A minibinder against ubiquinone biosynthesis O-methyltransferase

The surface covered by this binder was a largely helical, hydrophobic patch on the ubiquinone biosynthesis O-methyltransferase of Actinobacillus pleuropneumoniae serotype 7. A 68-residue minibinder lay across it with three helices. All structures and binding outcomes described here were computed, and none was measured.

Target sequence: MNNIDQTELDKFEKMAATWWDPNGSFKPIHLLNPLRLDYIQQKANGLFGKKVLDVGCGGGILSEAMAKAGANVTGIDMTTEPLDVARKHAEESGLTIDYRQTTIEDFVQNQTACHAEKFDVITCMEMLEHVPDPLSIIQSCKALLKPDGVLFFSTINRTLKAYMLVIIGAEYVLKMLPKGTHEFEKFIKPAELLNWCDMANLRCQEMKGYHFNPLTEKFWLNNDVSCNYIAMLK

Starting binder: MKKFRSKESRKIFKELFEALREFAKQYGFSEEEYEYQKKLLEEMLEEFDDETMKKMLKRLKKELREKR

Here is the predicted structure of the unmutated complex.
């Protein structure tokens, strides 16, 4: 039984052609990426030489940033065209990144069978709201994490603010994201995320909200998790 | 409060939150949850101009009609 929603995969397959266009379907992620990289680097005490897994890596925007910071990056995703874009872009950038088309559940089985070393850092950004079983993803991340490793999730809170800003605002009014990218029912409350993490024996160390001003095109972090948020766990 | 704008702006705000209350009911928000969420959203929406608010209202109303 695969933890895959084919409808969700199809949405991201359609975005492949413009993944690295700073004004394409992933413009908000390109704008956010320096901020989330800085946060990840700070909380991981640097990435140089660390073994990093990027779960749901898509076209590779975060994976490449972490590789440029000196990490040994493996990126996994179930999409086809976005992952092909990621491979081509990494080659053009002179980066060596191990991209694999797999679910994280299958990846756990593969890594266990090969007695592979676990990861220092695992990132799973903007993915949990797109899969049928977020707990399975979280449990798989735990299984792949070193005892002293750090894990990062980012997702969207299920609030009226998030609905108005992300779906109504970003998708339909400003068209910064393709319409239909998100479903409100699939947004994840911090309490839901934390409960699943508890079930996986992961302790949340910090949670920050990230926010966006479409007029200035700037992102920032604070303690307001009412919309998009990122959590650090161990 | 620093959200006073034209009479038109105040009307847009009122209509938006009336539509959003209907949306919240469809998703099972309690009255207490809605009021809390409304406060958070009001502060953010003060930064948006009337033209953007009108577009958001128009889209929200369309979503409510189509989700029925």
């Amino acid at each position: 039984m695969n933890n895959i929603d084919q409808t969700e995969l199809d949405k991201f397959e359609k975005m492949a052609a413009t993944w690295w266009d700073p004004n394409g379907s992933f413009k908000p992620i390109h704008l956010l990426n320096p901020l989330r990289l800085d946060y990840i680097q700070q909380k991981a005490n640097g990435l140089f030489g660390k073994k990093v897994l990027d779960v749901g890596c898509g076209g590779g925007i975060l994976s490449e940033a972490m590789a440029k910071a000196g990490a040994n990056v493996t990126g996994i995703d179930m999409t086809t065209e976005p992952l092909d874009v990621a491979r081509k872009h990494a080659e053009e950038s002179g980066l060596t990144i191990d991209y694999r088309q797999t679910t994280i559940e299958d990846f756990v089985q593969n890594q266990t069978a090969c007695h592979a070393e676990k990861f220092d850092v695992i990132t799973c950004m903007e993915m949990l709201e797109h899969v049928p079983d977020p707990l399975s993803i979280i449990q798989s991340c735990k299984a792949l994490l070193k005892p002293d490793g750090v894990l990062f999730f980012s997702t969207i809170n299920r609030t009226l603010k998030a609905y108005m800003l992300v779906i109504i605002g970003a998708e339909y009014v400003l068209k910064m994201l393709p319409k239909g990218t998100h479903e409100f029912e699939k947004f994840i409350k911090p309490a839901e995320l934390l409960n699943w993490c508890d079930m996986a024996n992961l302790r949340c160390q910090e949670m920050k909200g990230y926010h966006f001003n479409p007029l200035t095109e700037k992102f920032w972090l604070n303690n307001d998790v009412s919309c998009n948020y990122i959590a650090m766990l161990k | 409060m620093k959200k006073f704008r034209s009479k038109e702006s105040r009307k847009i705000f009122k209509e938006l939150f009336e539509a959003l209350r209907e949306f919240a009911k469809q998703y099972g928000f309690s009255e207490e949850e809605y009021e809390y969420q409304k406060k958070l959203l009001e502060e953010m929406l003060e930064e948006f101009d009337d033209e953007t608010m009108k577009k958001m209202l128009k889209r929200l109303k369309k979503e409510l009609r189509e989700k029925r």

The target's Leu160 was the focus of the starting interface, surrounded by the binder's Leu20, Phe23 and Ala24 from helix 1, Phe29 from the following loop, and Tyr34 and Gln37 from helix 2. Gln37 also hydrogen-bonded to its backbone. Helix 2 continued over the target's Lys161, Met164 and Leu165, while helix 3 reached Ile168, Tyr172 and Val173. Each mutant was made from the baseline, the best design up to that point, and compared with it.

The mutant carrying Phe23Asn, Met44Tyr, Lys55Trp and Met56Asn came out far behind in the prediction. Asn23 hydrogen-bonded to the target's Tyr163 but gave up the ring's hydrophobic packing, Trp55 found no stable partner, and Asn56 left a nonpolar patch for the target's Lys175 and Lys179. The binder shifted, and Gln37 lost its backbone bond. Putting polar groups at hydrophobic contacts probably contributed.

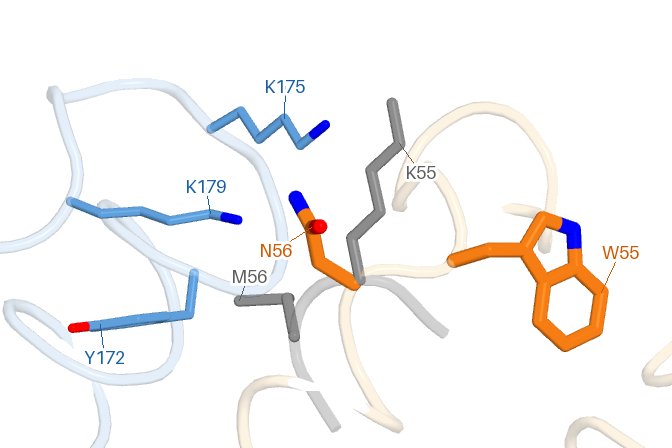
Met56Asn and Lys55Trp (old side chains gray, new orange) with target Tyr172, Lys175 and Lys179 (blue), the old binder overlaid on the new pose. Each close-up shows one of several predicted models, with close polar atoms joined by dashes; some don't hold up in repeat predictions, and the text doesn't count them.

Gln37Asp, Leu40His, Met44Lys and Arg59Leu together probably underperformed in silico. Asp37 kept the bond to the target's Leu160, His40 rested on Ser226, Lys44 bonded to the Phe212 backbone, and Leu59 added Val173. Elsewhere, the binder's Phe23 and Leu60 lost contact with Phe184 and Tyr163, respectively. These mixed changes offered no clear explanation.

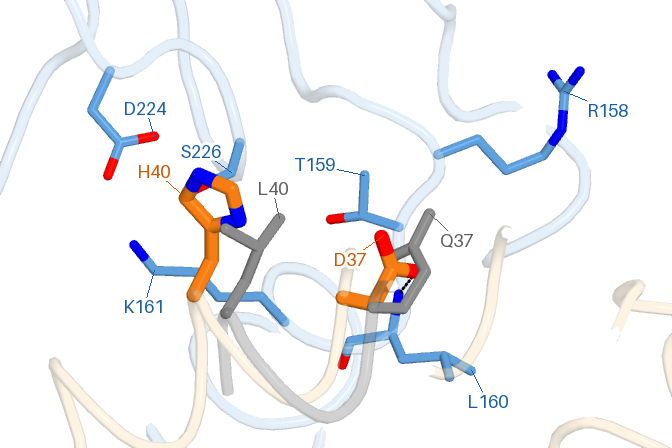
Gln37Asp and Leu40His with target Thr159, Leu160, Lys161 and Ser226.

Predicted affinity was much lower with Leu20Tyr, Tyr27Asn, Lys55Thr and Arg59Gly. Tyr20 and Thr55 kept their target partners, but Asn27 lost Glu185, and Gly59 had no side chain to lay across Ile168 and Tyr172. The binder's Tyr34 also left Leu160, and Gln37 lost its hydrogen bond. Glycine may additionally have loosened helix 3.

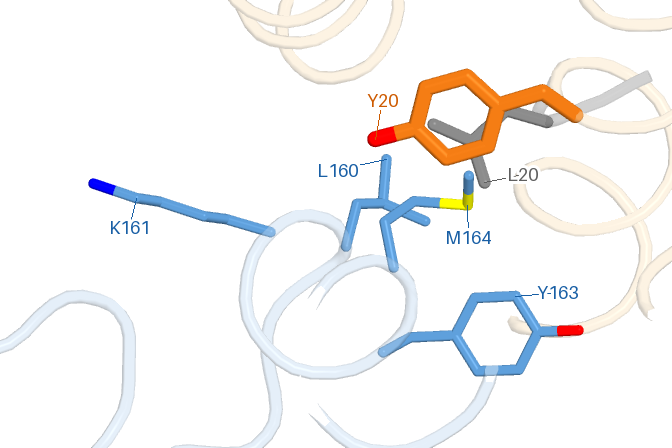
Leu20Tyr with target Leu160, Lys161, Tyr163 and Met164.

The combination of Tyr27Ile, Phe29Ile, Gln37Trp and Phe48Met was predicted to be severely damaging. The binder could not be placed reliably, so its new contacts were unknown. The mutations removed aromatic rings that had covered the target's Phe184, Leu160 and Leu165, and put a bulky indole where an amide had met the backbone. Any of these could have mattered.

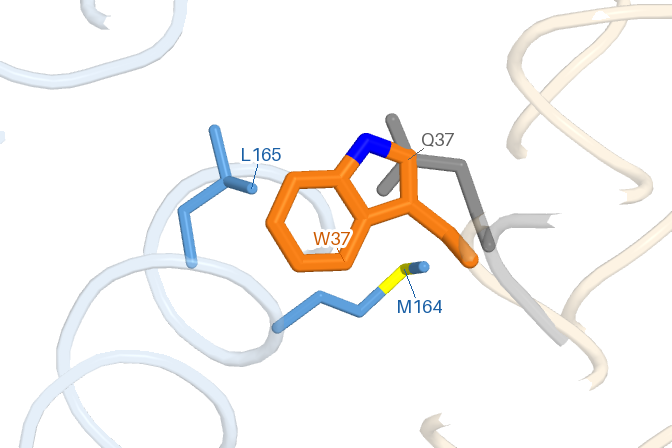
Gln37Trp with target Met164 and Leu165, the old binder overlaid on the new pose.

Leu20Tyr with Phe23Lys, both in helix 1, underperformed in silico. Tyr20 still touched the target's Leu160 and Met164, whereas Lys23 retained only Tyr163, and the binder's Ala24 and Tyr34 came away from Leu160. Crowding by the tyrosine or a charge beside nonpolar surface could have been responsible.

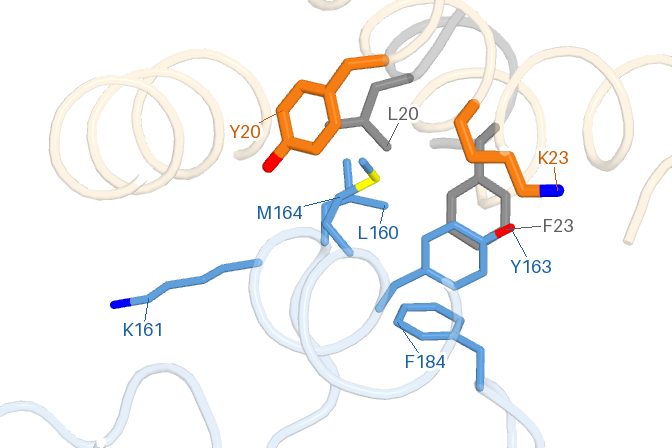
Leu20Tyr and Phe23Lys with target Leu160, Tyr163, Met164 and Phe184.

Leu41Val with Glu63Gln outperformed the starting design in silico and became the baseline. In helix 2, the shorter Val41 exchanged the target's Met164 for Leu160 while keeping Lys161, and the binder's Met44 picked up Met164. In helix 3, Gln63 settled against the target's Ile168, which glutamate had only grazed. A neutral amide plausibly suited that hydrophobic neighbor better than a carboxylate, although neither mutation was tried alone.

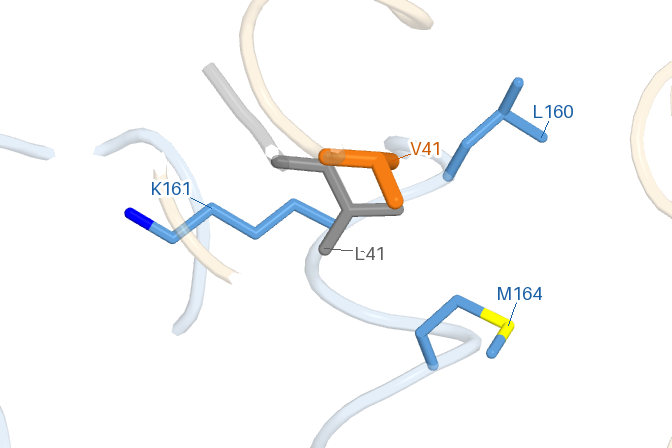
Leu41Val with target Leu160, Lys161 and Met164.

Leu16Met and Val41Tyr together lowered predicted affinity. Met16 stayed on the target's Met164, and Tyr41 on Leu160 and Lys161, but the binder's Leu20 and Ala24 both lost Leu160. The larger ring may have displaced helix 1 from the central leucine, a cost that new peripheral contacts apparently did not repay.

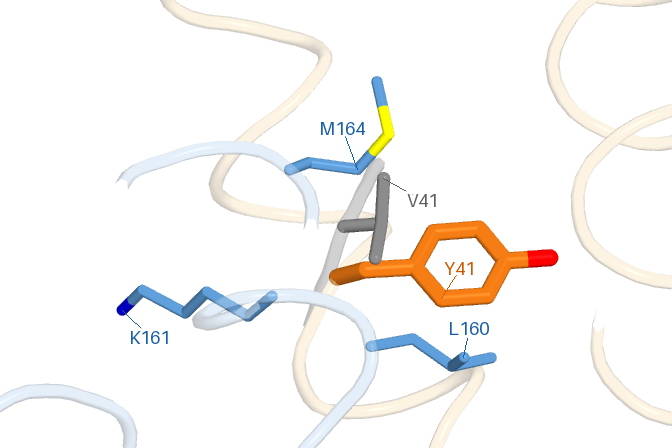
Val41Tyr with target Leu160, Lys161 and Met164.

The pair Lys55Arg and Lys67Arg was predicted to be tolerated, with essentially no change, and the baseline stood. Arg55 kept lysine's contact with the target's Val173 and added a hydrogen bond to its backbone, while position 67 remained without a lasting partner. The binder's Gln63 gained a bond to Tyr163, and its Met44 lost Met164. New hydrogen bonds often yield little because they replace bonds to water.

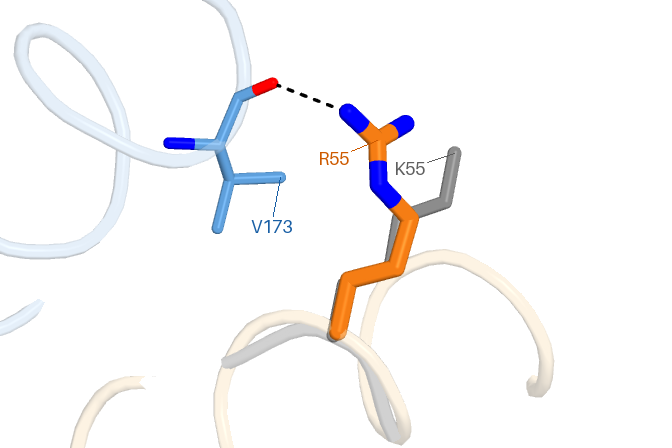
Lys55Arg with target Val173.

Gln37Asn and Asp49Pro, combined with Lys55Arg and Lys67Arg, came out slightly ahead in the prediction, and all four entered the baseline. The shorter Asn37 preserved the packing on the target's Thr159 and Leu160, along with the backbone bond. The binder's Leu40 gained Thr159 and Ser226, although Ala24 lost Leu160 and Phe48 lost Leu165. Pro49 made no persistent contact but may have stiffened its loop. Since the arginines alone had been neutral, the gain plausibly involved position 37 or 49.

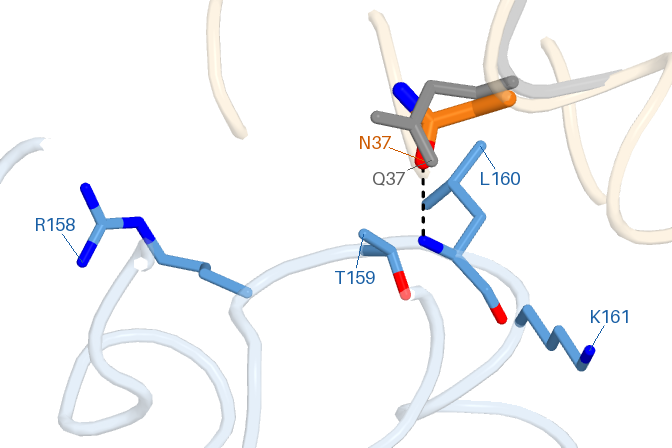
Gln37Asn with target Arg158, Thr159, Leu160 and Lys161.

With Leu20Val, Asn37His, Leu60Tyr and Gln63Met, predicted affinity fell sharply. No dependable binding arrangement emerged, leaving the cause unresolved. The replaced residues had engaged the target's Leu160, Tyr163, Met164 and Ile168, and both lost amides had made hydrogen bonds.

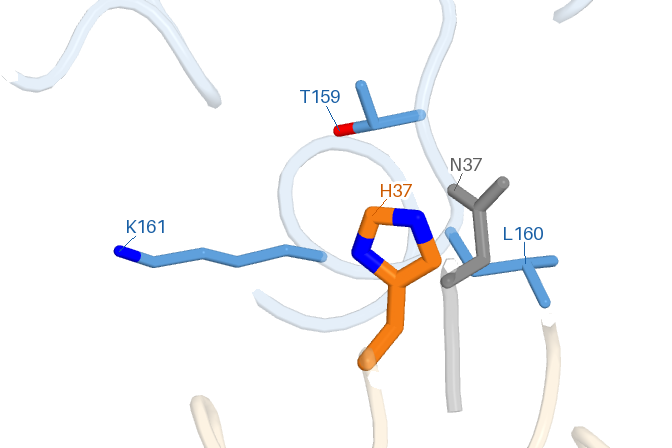
Asn37His with target Thr159, Leu160 and Lys161.

Tyr34Leu alone was predicted to be highly damaging. Tyrosine had packed against the target's Leu160, which leucine scarcely reached. The binder moved, its Glu33 lost a salt bridge to the target's Lys189, and its Asn37 left Thr159. Hydrophobic character was evidently insufficient here, and the ring's reach or shape probably helped to seat helix 2.

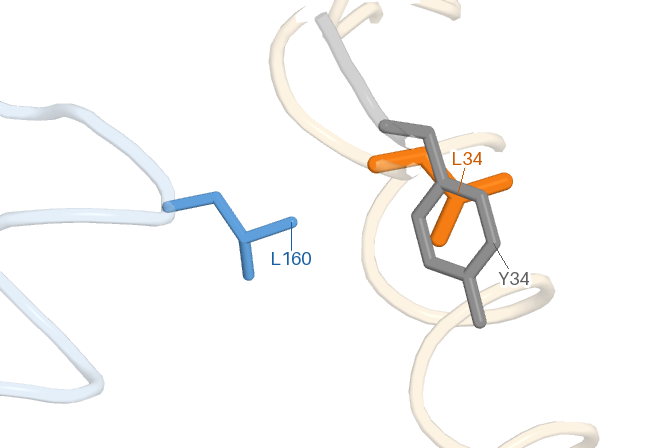
Tyr34Leu with target Leu160, the old binder overlaid on the new pose.

The mutant bearing Leu20Trp, Glu33Asp, Asn37Leu and Met56Asn underperformed badly in silico. Its placement was too uncertain for contacts to be read. On chemical grounds, Leu37 could not reproduce the side-chain bond to the target's Leu160, Asp33 had less reach toward Lys189, and Asn56 was a poor match for Met164 and Ile168.

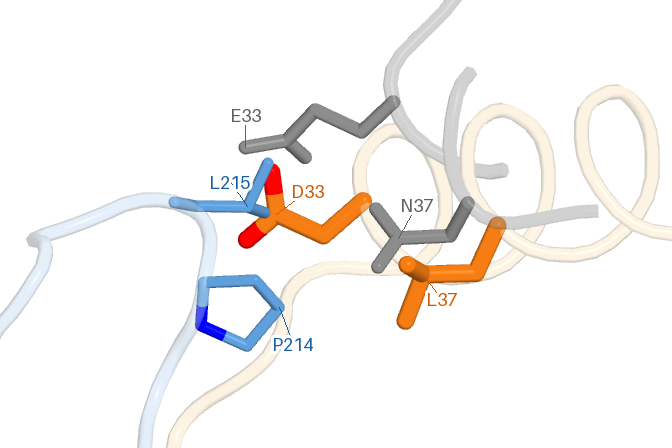
Asn37Leu and Glu33Asp with target Pro214 and Leu215, the old binder overlaid on the new pose.

Leu20Pro, Phe23Leu, Phe29Ile and Tyr34Trp together fell far behind in the prediction, also without a trustworthy model of the complex. Every replaced residue had touched the target's Leu160, and proline could have distorted helix 1, but the individual effects could not be separated.

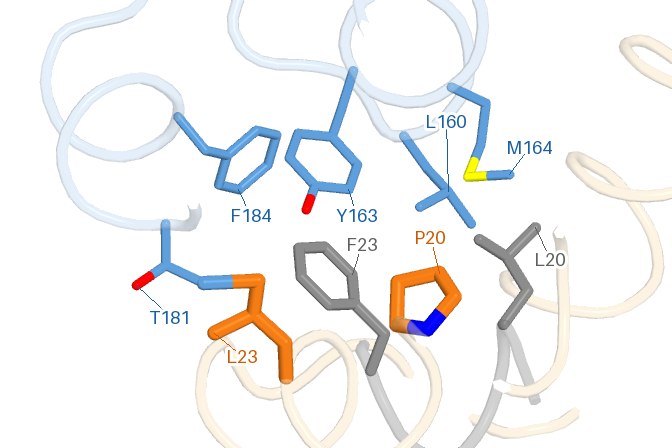
Phe23Leu and Leu20Pro with target Leu160, Tyr163, Met164 and Phe184.

Predicted affinity was slightly lower for Leu20Ala, Tyr27Met, Phe29Met and Glu66Lys. Ala20 only brushed the target's Leu160 and Met164, and Lys66 stayed uninvolved. The methionines retained the rings' packing partners, though Met27 lacked tyrosine's hydrogen bond to Glu185. Their flexibility, and new contacts from the binder's Thr52 to Ile168 and Tyr172, may have limited the loss.

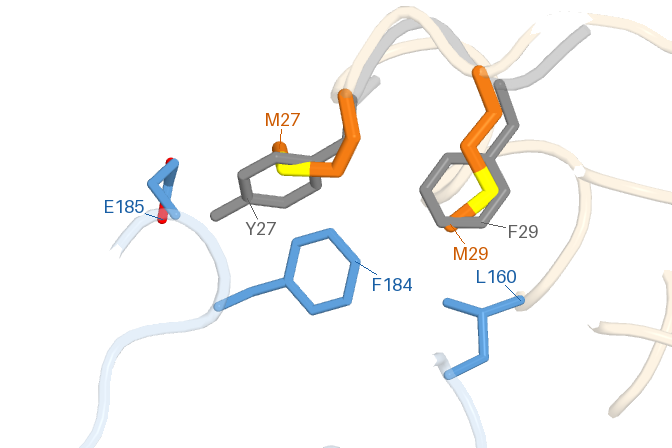
Tyr27Met and Phe29Met with target Leu160, Phe184 and Glu185.

Phe23Leu alone was predicted to be slightly advantageous and was carried forward. Leucine kept the target's Tyr163 but relinquished Leu160 and Phe184. The binder's Leu60 moved from Tyr163 to Met164, which Leu16 no longer touched. The smaller side chain may have eased local packing, but the contacts did not clearly explain the gain.

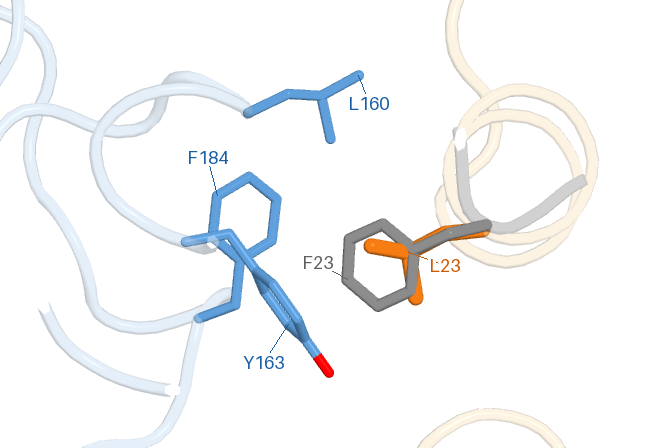
Phe23Leu with target Leu160, Tyr163 and Phe184.

This mutant was the best design overall and came out far ahead of the start in the prediction, with a confidently modelled interface. It carried Phe23Leu, Gln37Asn, Leu41Val, Asp49Pro, Lys55Arg, Glu63Gln and Lys67Arg.

Final binder: MKKFRSKESRKIFKELFEALRELAKQYGFSEEEYEYNKKLVEEMLEEFPDETMKRMLKRLKKQLRERR

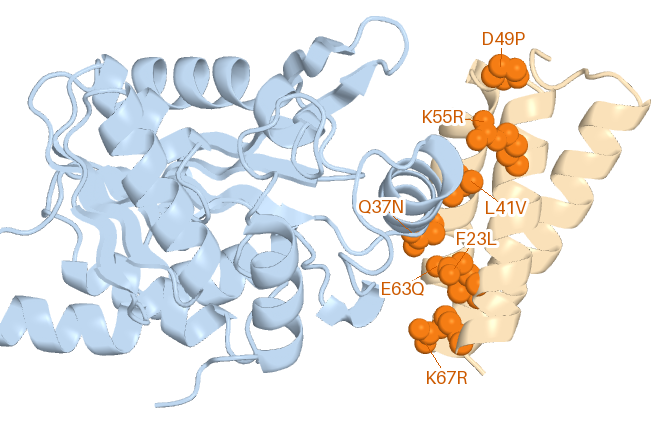
The final complex, with the target pale blue, the binder pale orange and side chains that differ from the start as orange spheres.

The predictions favored a binder that enclosed the target's Leu160 with Leu20, Phe29, Tyr34 and a compact Val41, while a small polar residue at 37 bonded to its backbone. The evidence was most direct for tyrosine over leucine at 34 and, modestly, for leucine over phenylalanine at 23. Around this center, the favored design placed Tyr27 on the target's Phe184 and Glu185, paired Glu33 with Lys189, and covered Met164, Leu165 and Ile168 with its hydrophobic Met44, Met56 and Leu60. Its long Arg55 and Arg59 and neutral Gln63 lay along the target's Val173, Tyr172 and Ile168.

The predictions disfavored mutants with aromatic bulk at binder positions 20 or 41, polar residues at 23 or 56, rings or leucine at 37, and glycine or proline within the contacting helices. Those cautions came from combined mutations and were therefore less certain for any single position.